The target is a bacterial YcfA family protein: MKLPPSAKNITARRLISALKRDGFHLTTGRRGVLLFRHPDGRKVEVHFHHSGQTFPPKTLKAMIEDAAWTIEDLKRLKLIP

The starting binder is an antibody Fv, numbered sequentially along each chain: VH: QVQLVQSGAEVKKPGSSVKVSCKASGGTLRKSVVSWVRQAPGQGLEWMGWINQELGLDNYAQKFQGRVIITADESSNTAYMELNSLKSEDTAVYYCAKSNNPLPPYDDDDDDEYTVIWGQGTMVTVSS VL: DIVLTQTPLSLPVSLGDQASISCRSSQSLLESDGNSYLHWYLQKPGQSPKLLIYKASNRASGVPDRFSGSGSGTDFTLKISRVEAEDLGVYFCSQETANGRSTFGAGTKLELK

The two are predicted to dock like this:
Amino acid sequence: MKLPPSAKNITARRLISALKRDGFHLTTGRRGVLLFRHPDGRKVEVHFHHSGQTFPPKTLKAMIEDAAWTIEDLKRLKLIP
Amino acid sequence: QVQLVQSGAEVKKPGSSVKVSCKASGGTLRKSVVSWVRQAPGQGLEWMGWINQELGLDNYAQKFQGRVIITADESSNTAYMELNSLKSEDTAVYYCAKSNNPLPPYDDDDDDEYTVIWGQGTMVTVSS
Amino acid sequence: DIVLTQTPLSLPVSLGDQASISCRSSQSLLESDGNSYLHWYLQKPGQSPKLLIYKASNRASGVPDRFSGSGSGTDFTLKISRVEAEDLGVYFCSQETANGRSTFGAGTKLELK
Repeated sequence: MKLPPSAKNITARRLISALKRDGFHLTTGRRGVLLFRHPDGRKVEVHFHHSGQTFPPKTLKAMIEDAAWTIEDLKRLKLIP
Repeated sequence: QVQLVQSGAEVKKPGSSVKVSCKASGGTLRKSVVSWVRQAPGQGLEWMGWINQELGLDNYAQKFQGRVIITADESSNTAYMELNSLKSEDTAVYYCAKSNNPLPPYDDDDDDEYTVIWGQGTMVTVSS
Repeated sequence: DIVLTQTPLSLPVSLGDQASISCRSSQSLLESDGNSYLHWYLQKPGQSPKLLIYKASNRASGVPDRFSGSGSGTDFTLKISRVEAEDLGVYFCSQETANGRSTFGAGTKLELK
């Protein structure tokens, strides 16, 4: 998947909010790692130190792929315009 | 110094709902975990859930999943706990507690002191 | 959920006595960072709980040094070297898991003989 430039502005706070809106729930959260699981078996690890942090492009892409999100999903979840 | 002031005592009928408030002064709730804990008369403490407003995360004890809603309002610096479908066994003192030991990772410096500040408690009585 | 078993449930003492309260966890509370996420609270009559000890052995700010916590994994102890009148009340242990879920022990009432 090729991410649009606006995706580089996705913060940890916004990513977490999007995971909740898409039905993921937190299962583990310590020491800079949050693990979110969906009832359909998807899982996403979010590594960060503070809520305003953005992510390196490869890390962001991996999390989006683990969530099985398309560009249309990113728009629906308010992660990109 | 941070203080938590809770709303006053309430008397409720079975099947109704209650919403207890927890207002902070001397510090913001946004950068804290706010937990709700109850204590039935003469009994021990029972954790109900928490909210991390900074990250938009919440978690609930299995027993209360589907009946409790924990929220926070940054503009009023107030957290809320709403308990629905009340039963007589829900009669208890309800406490809010603010902590700086967040579930989500912040600085990984192990020297950070854990702190917990409790509200004064709110008696909720559920009777016919 | 993790069960915390406190013993004794009632601990009669004279002022100046040593007191020792046990908390046993149904599962290890030791995490990969070396911490056991086990905390101790005192609830005096008519008051909210107050944090005494966090992560098994660390005294909270303002807590007298006559209070000490020890233990790791499943077995934890709170000790009071010389009981004072202000120490009377109910002591609770609590734990939190990595996903933030918490449970409490049933409490130990420290009371005068």

The site spans a helical patch on the target (R13, I16, K20), strands (L26 to R30, V33, L34, F36) and loops (R31, G32, F48, H49, S51), mixing positive charges with hydrophobic side chains. All structures and binding outcomes here come from computation, with nothing measured. The starting Fv has no reliable modelled pose. Each mutant is compared with the parent sequence, the best design up to that point.

## Light-chain A98D

A98D, in CDR-L3, makes the Fv less likely to bind, by the model. It adds a negative charge, but neither version docks convincingly, so contacts cannot explain the decline.

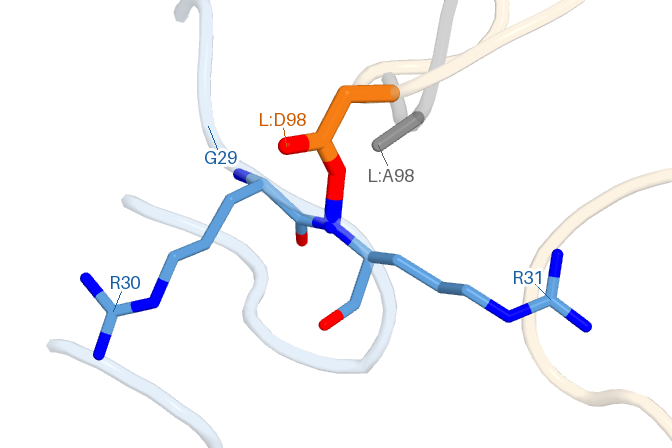
Light-chain A98D near target G29, R30 and R31, with the old binder overlaid on the new pose (old side chain gray, new orange, target blue). In every panel, a dashed line is a polar contact in that particular model; the text follows the consensus of the predictions, so the two can differ.

## Heavy-chain P104F

With P104F in CDR-H3, the model finds binding more likely. A credible pose emerges, with the new ring against target F48. Aromatic packing plausibly anchors the loop, though removing proline also frees its backbone. This mutant becomes the parent sequence.

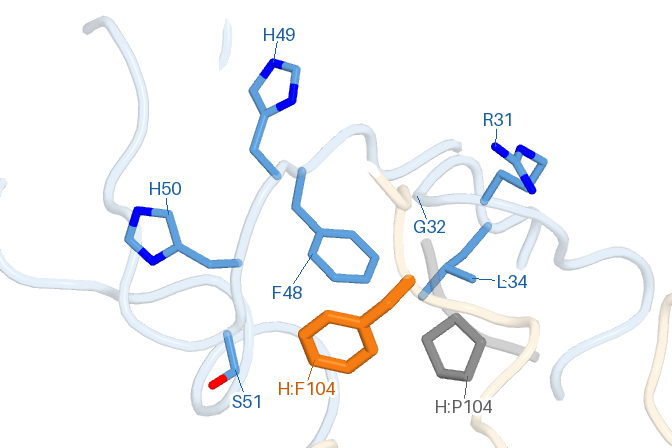
Heavy-chain P104F with target L34, F48, H49 and H50.

## Light-chain N99S

N99S, in CDR-L3, leaves the predicted chance of binding essentially unchanged. Serine rests against target T27 as asparagine does, so either small polar residue seems adequate. Heavy-chain D111 loses its salt bridge to target R31 at no evident cost. The parent keeps N99.

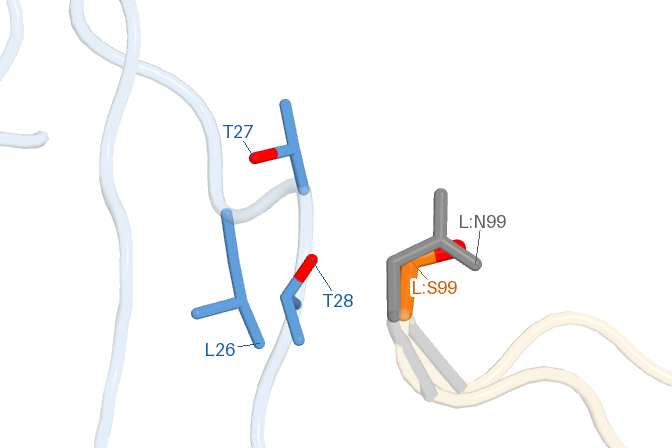
Light-chain N99S beside target L26, T27 and T28.

## Heavy-chain L103A and D112T

The CDR-H3 pair L103A and D112T is less likely to bind in the model. In the parent, heavy-chain L103 lies against target L26, G29 and L34 and forms a backbone hydrogen bond with G32, while heavy-chain D112 makes a salt bridge to target R31. The mutant gives up hydrophobic bulk and charge together and has no dependable pose. Either change could be responsible.

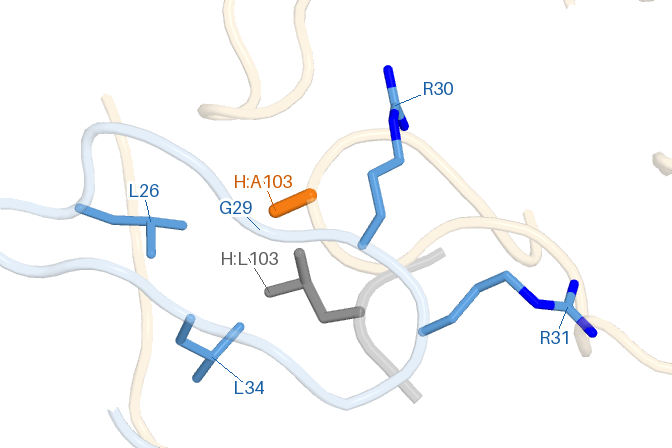
Heavy-chain L103A overlaid on the earlier design's pose, near target L26, G29 and L34.

## Heavy-chain L55E

L55E, in CDR-H2, makes predicted binding far less likely. The leucine sits against target F48 and S51, whereas glutamate yields no settled pose. A carboxylate is probably a poor partner for the phenyl ring, despite the target's basic residues.

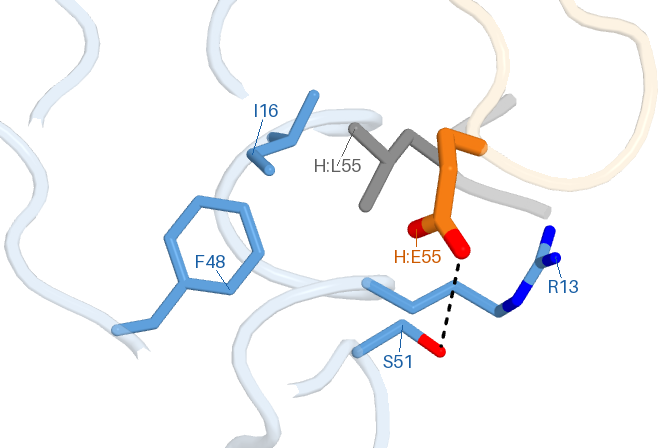
Heavy-chain L55E near target R13, I16, F48 and S51.

## Heavy-chain L55K and light-chain Y37D

Combining heavy-chain L55K with light-chain Y37D also sharply lowers the modelled likelihood of binding. Lysine replaces the leucine beside target F48 and S51, and aspartate replaces a CDR-L1 ring lying against target R30. The pose becomes uncertain. The result fits a need for nonpolar surface at heavy-chain 55, but the two effects cannot be separated.

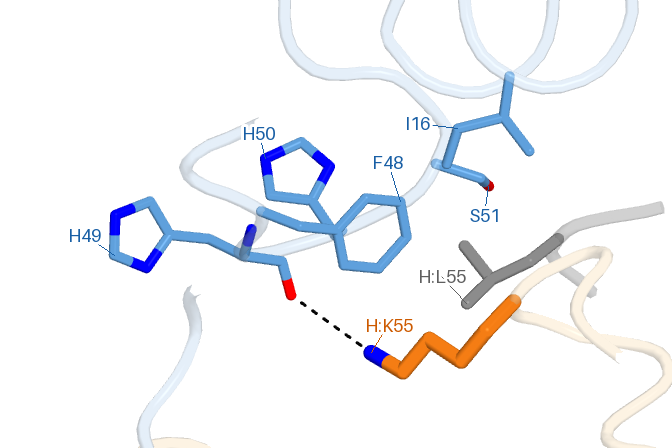
Heavy-chain L55K near target I16, F48 and S51.

## Heavy-chain E54Y

The CDR-H2 mutant E54Y is much less likely to bind, according to the model. The parent's glutamate touches target S51 and hydrogen-bonds to it. With tyrosine, no trustworthy pose remains, perhaps because a bulky, neutral ring cannot reproduce the carboxylate's interaction.

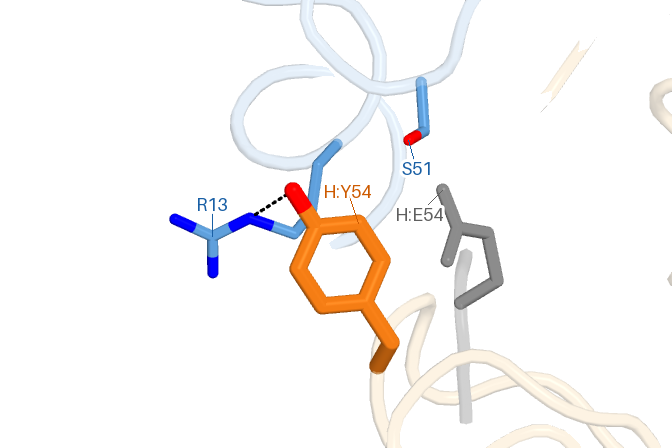
Heavy-chain E54Y with target R13 and S51.

## Light-chain N99F

Binding is predicted to be less likely with N99F. The asparagine's contact with target T27 gives way to an unresolved pose. Since serine is tolerated here, phenylalanine may be too large or too nonpolar for this spot.

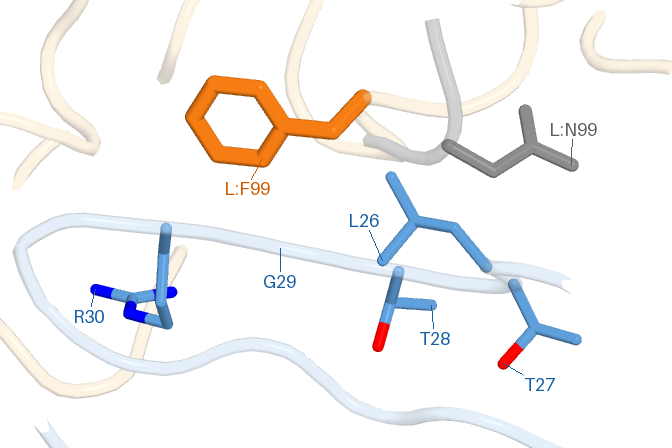
Light-chain N99F near target T27, T28 and G29.

## Heavy-chain P102S and light-chain G100L

Together, heavy-chain P102S and light-chain G100L are more likely to bind, by the model. In CDR-H3, serine keeps proline's backbone hydrogen bond with target R31. In CDR-L3, leucine reaches target L26 and T28, where glycine makes no lasting contact.

The heavy chain meanwhile loses Q53's backbone hydrogen bond to target R13, and the salt bridges from D58 to target K20 and from D111 to target R31. The new packing may outweigh these losses, although this mutant cannot apportion the gain. Both mutations enter the parent sequence.

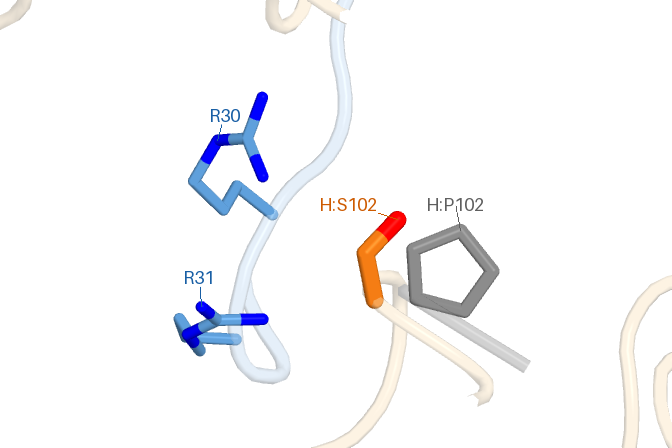
Heavy-chain P102S beside target R30 and R31.

## Heavy-chain P105T

P105T, in CDR-H3, reduces the computed chance of binding. Proline nestles against target R31, G32 and H49, while threonine only grazes R31 and G32. Neighbouring heavy-chain F104 also leaves target F48 and H50, and small gains elsewhere do not compensate. The rigid proline probably holds the loop in shape.

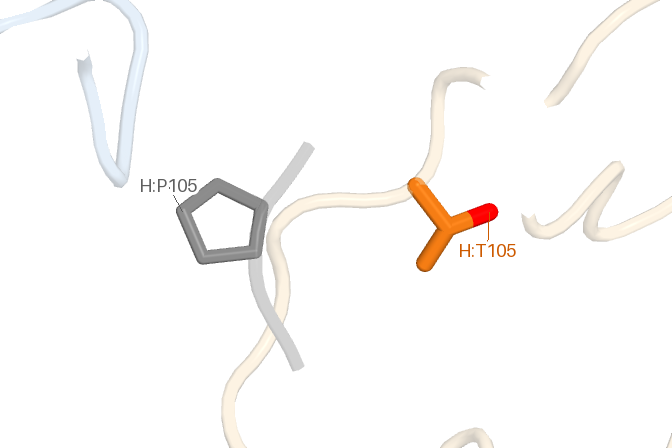
Heavy-chain P105T, with the old binder overlaid on the new pose and no target residue close enough to draw.

## Heavy-chain Y106S

The model rates Y106S, in CDR-H3, more likely to bind. Tyrosine leans on target R31, and serine makes no consistent contact. However, heavy-chain W50 now meets target L26, and light-chain A98 meets target R30. Removing the ring may let both chains settle more closely. The mutation is carried forward.

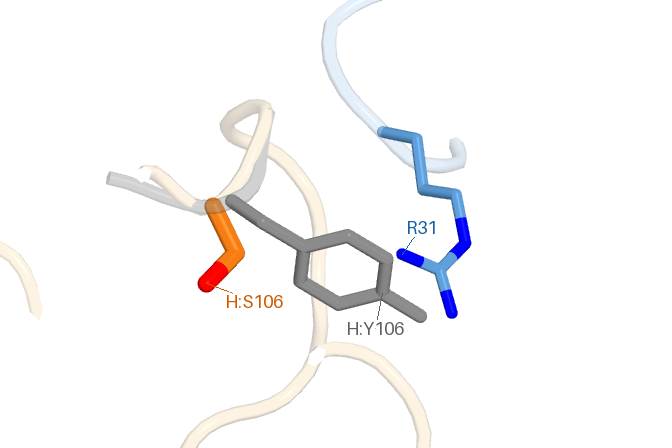
Heavy-chain Y106S near target R31.

## Heavy-chain G56A and light-chain Y37F

Heavy-chain G56A with light-chain Y37F gives an Fv less likely to bind in the model. The CDR-H2 glycine makes a backbone hydrogen bond to target K20, but alanine merely brushes R13 and K20. The light-chain phenylalanine preserves tyrosine's packing against target R30. The contacts point toward G56A, without excluding a role for the missing hydroxyl.

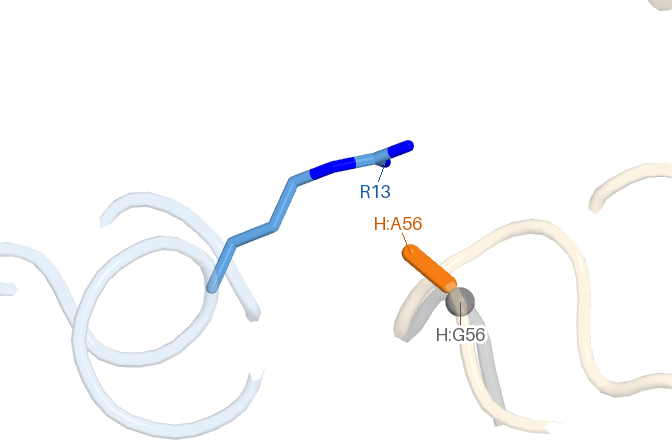
Heavy-chain G56A near target R13.

## Heavy-chain G56L

G56L alone makes modelled binding less likely. Like alanine, leucine loses the backbone bond to target K20 and scarcely reaches R13 or K20. A regained salt bridge between heavy-chain D58 and target K20 does not rescue it. Glycine may permit a backbone shape that larger residues disfavor.

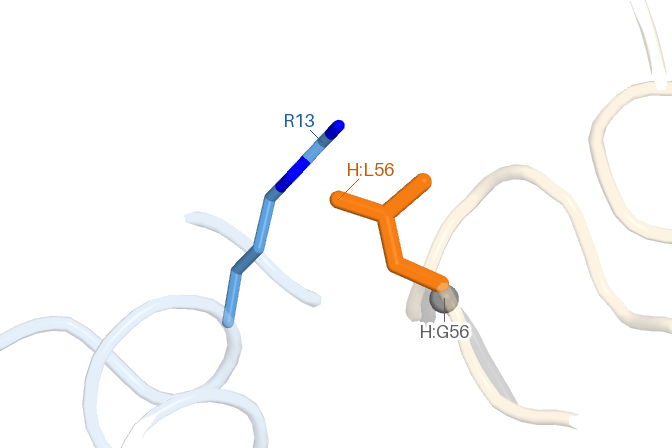
Heavy-chain G56L near target R13.

## Heavy-chain E54Q and G56S

Pairing E54Q with G56S leaves the Fv far less likely to bind, by prediction. Glutamine keeps the backbone hydrogen bond to target R13 but loses glutamate's hydrogen bond and packing with S51. Serine retains the backbone bond to target K20 and adds a hydrogen bond to R13, while heavy-chain W50 slips off target L26. Preserving the K20 bond is thus not enough. Loss of the carboxylate may matter, as with E54Y, but so may loss of glycine.

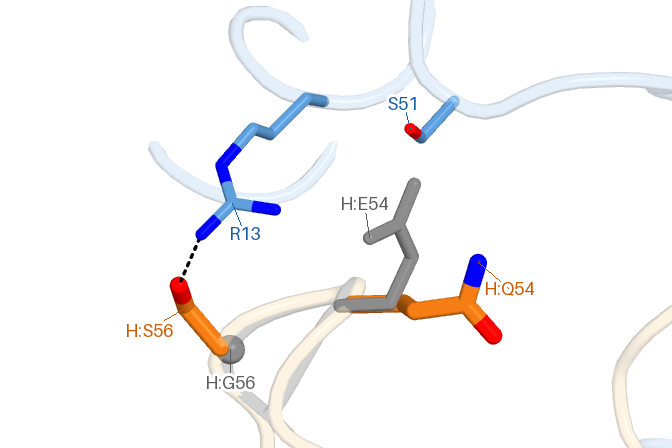
Heavy-chain E54Q and G56S with target R13 and S51.

## Heavy-chain L55S

For L55S, the predicted likelihood of binding drops steeply. Serine still touches target F48, yet light-chain E31, E96 and A98 lose contacts with target R30. Heavy-chain Q53 regains its bond to target R13, to little avail. Taken with the charged substitutions, this suggests that leucine's hydrophobic bulk helps seat the whole Fv.

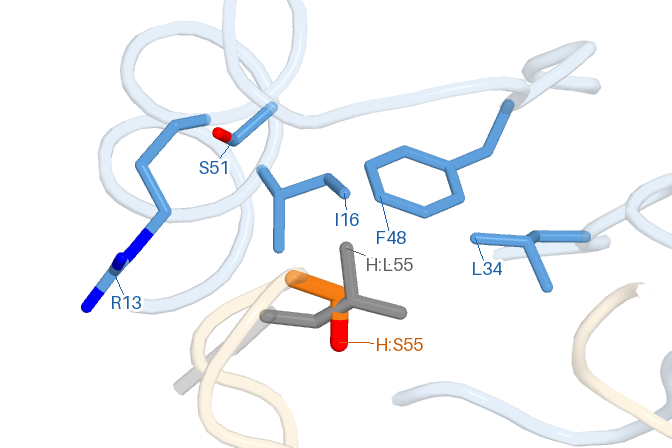
Heavy-chain L55S near target I16, L34 and F48.

## Light-chain Y37R

Y37R is less likely to bind than its parent, by the model. Tyrosine lies against target R30, whereas arginine finds no stable partner, plausibly because of charge repulsion. Light-chain E31 loses its packing with target R30, and heavy-chain W50 with target L26. Light-chain K55 is relieved of its closeness to the like-charged target R31, but this does not offset the losses.

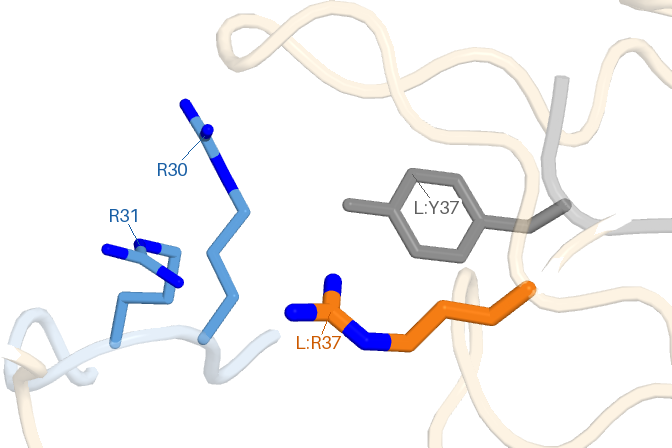
Light-chain Y37R near target R30 and R31.

## Heavy-chain P105I and D112V

The model considers P105I with D112V much less likely to bind. Neither new residue engages the target steadily, so proline's packing with target R31, G32 and H49 and aspartate's salt bridge to R31 both vanish. Heavy-chain W50, L57 and F104 lose packing too, despite new CDR-H2 contacts with target R13 and S51. As with P105T, a distorted CDR-H3 is plausible, though the share due to D112V is unknown.

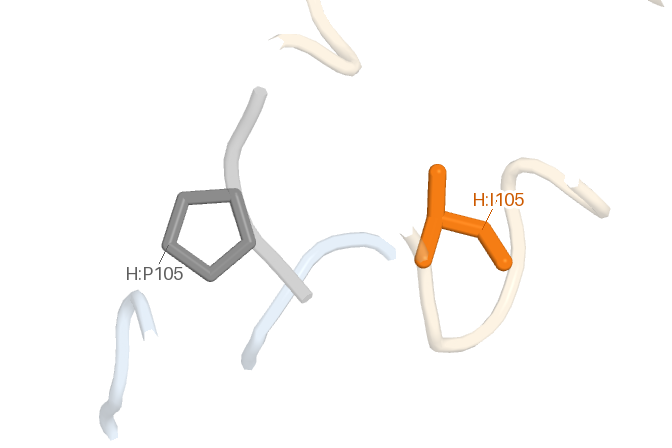
Heavy-chain P105I, with the old binder overlaid on the new pose and no target residue within drawing range.

## Light-chain L100G

Restoring glycine with L100G makes binding far less likely in the model. Leucine covers target L26, T28 and G29, and glycine holds none of them. Heavy-chain W50 and F104 also lose target L26 and F48, which added backbone hydrogen bonds fail to offset. Because heavy-chain S102 remains, this mutant isolates the leucine's importance in the present parent.

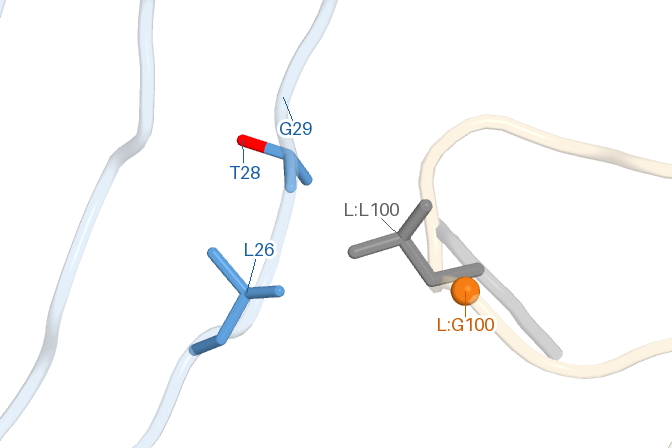
Light-chain L100G beside target L26, T28 and G29.

## The resulting Fv

The best design carries heavy-chain P102S, P104F and Y106S and light-chain G100L: VH: QVQLVQSGAEVKKPGSSVKVSCKASGGTLRKSVVSWVRQAPGQGLEWMGWINQELGLDNYAQKFQGRVIITADESSNTAYMELNSLKSEDTAVYYCAKSNNSLFPSDDDDDDEYTVIWGQGTMVTVSS VL: DIVLTQTPLSLPVSLGDQASISCRSSQSLLESDGNSYLHWYLQKPGQSPKLLIYKASNRASGVPDRFSGSGSGTDFTLKISRVEAEDLGVYFCSQETANLRSTFGAGTKLELK

By the model, it is far more likely to bind than the starting Fv, with moderate confidence in the interface.

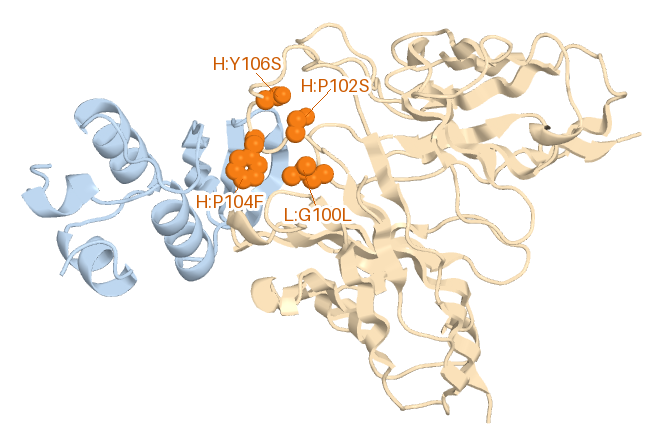
The final complex, with the target pale blue, the binder pale orange and side chains changed from the start as orange spheres.

## What this target wants

The predictions favor hydrophobic anchors on both chains: heavy-chain F104 and L55 against target F48, and light-chain L100 across target L26, T28 and G29. Heavy-chain W50 on target L26 and heavy-chain L57 on target I16, K20 and F36 extend this packing, although neither is tested by mutation.

Around these anchors, the model prefers heavy-chain proline at 105, glycine at 56, glutamate at 54 for target S51, and a small serine over tyrosine at 106. In the light chain, it favors an aromatic ring at 37 against target R30 and a small polar residue at 99. Heavy-chain L103 and D112 are reasonable to keep for their contacts with the target's G29 to G32 stretch, though they are changed only in double mutants.

The predictions argue against polar or charged residues at heavy-chain 55, arginine at light-chain 37, a bulky ring at light-chain 99 and glycine at light-chain 100. Although the site is basic, no mutant with an added acidic residue improves, and extra hydrogen bonds repeatedly fail to make up for lost packing.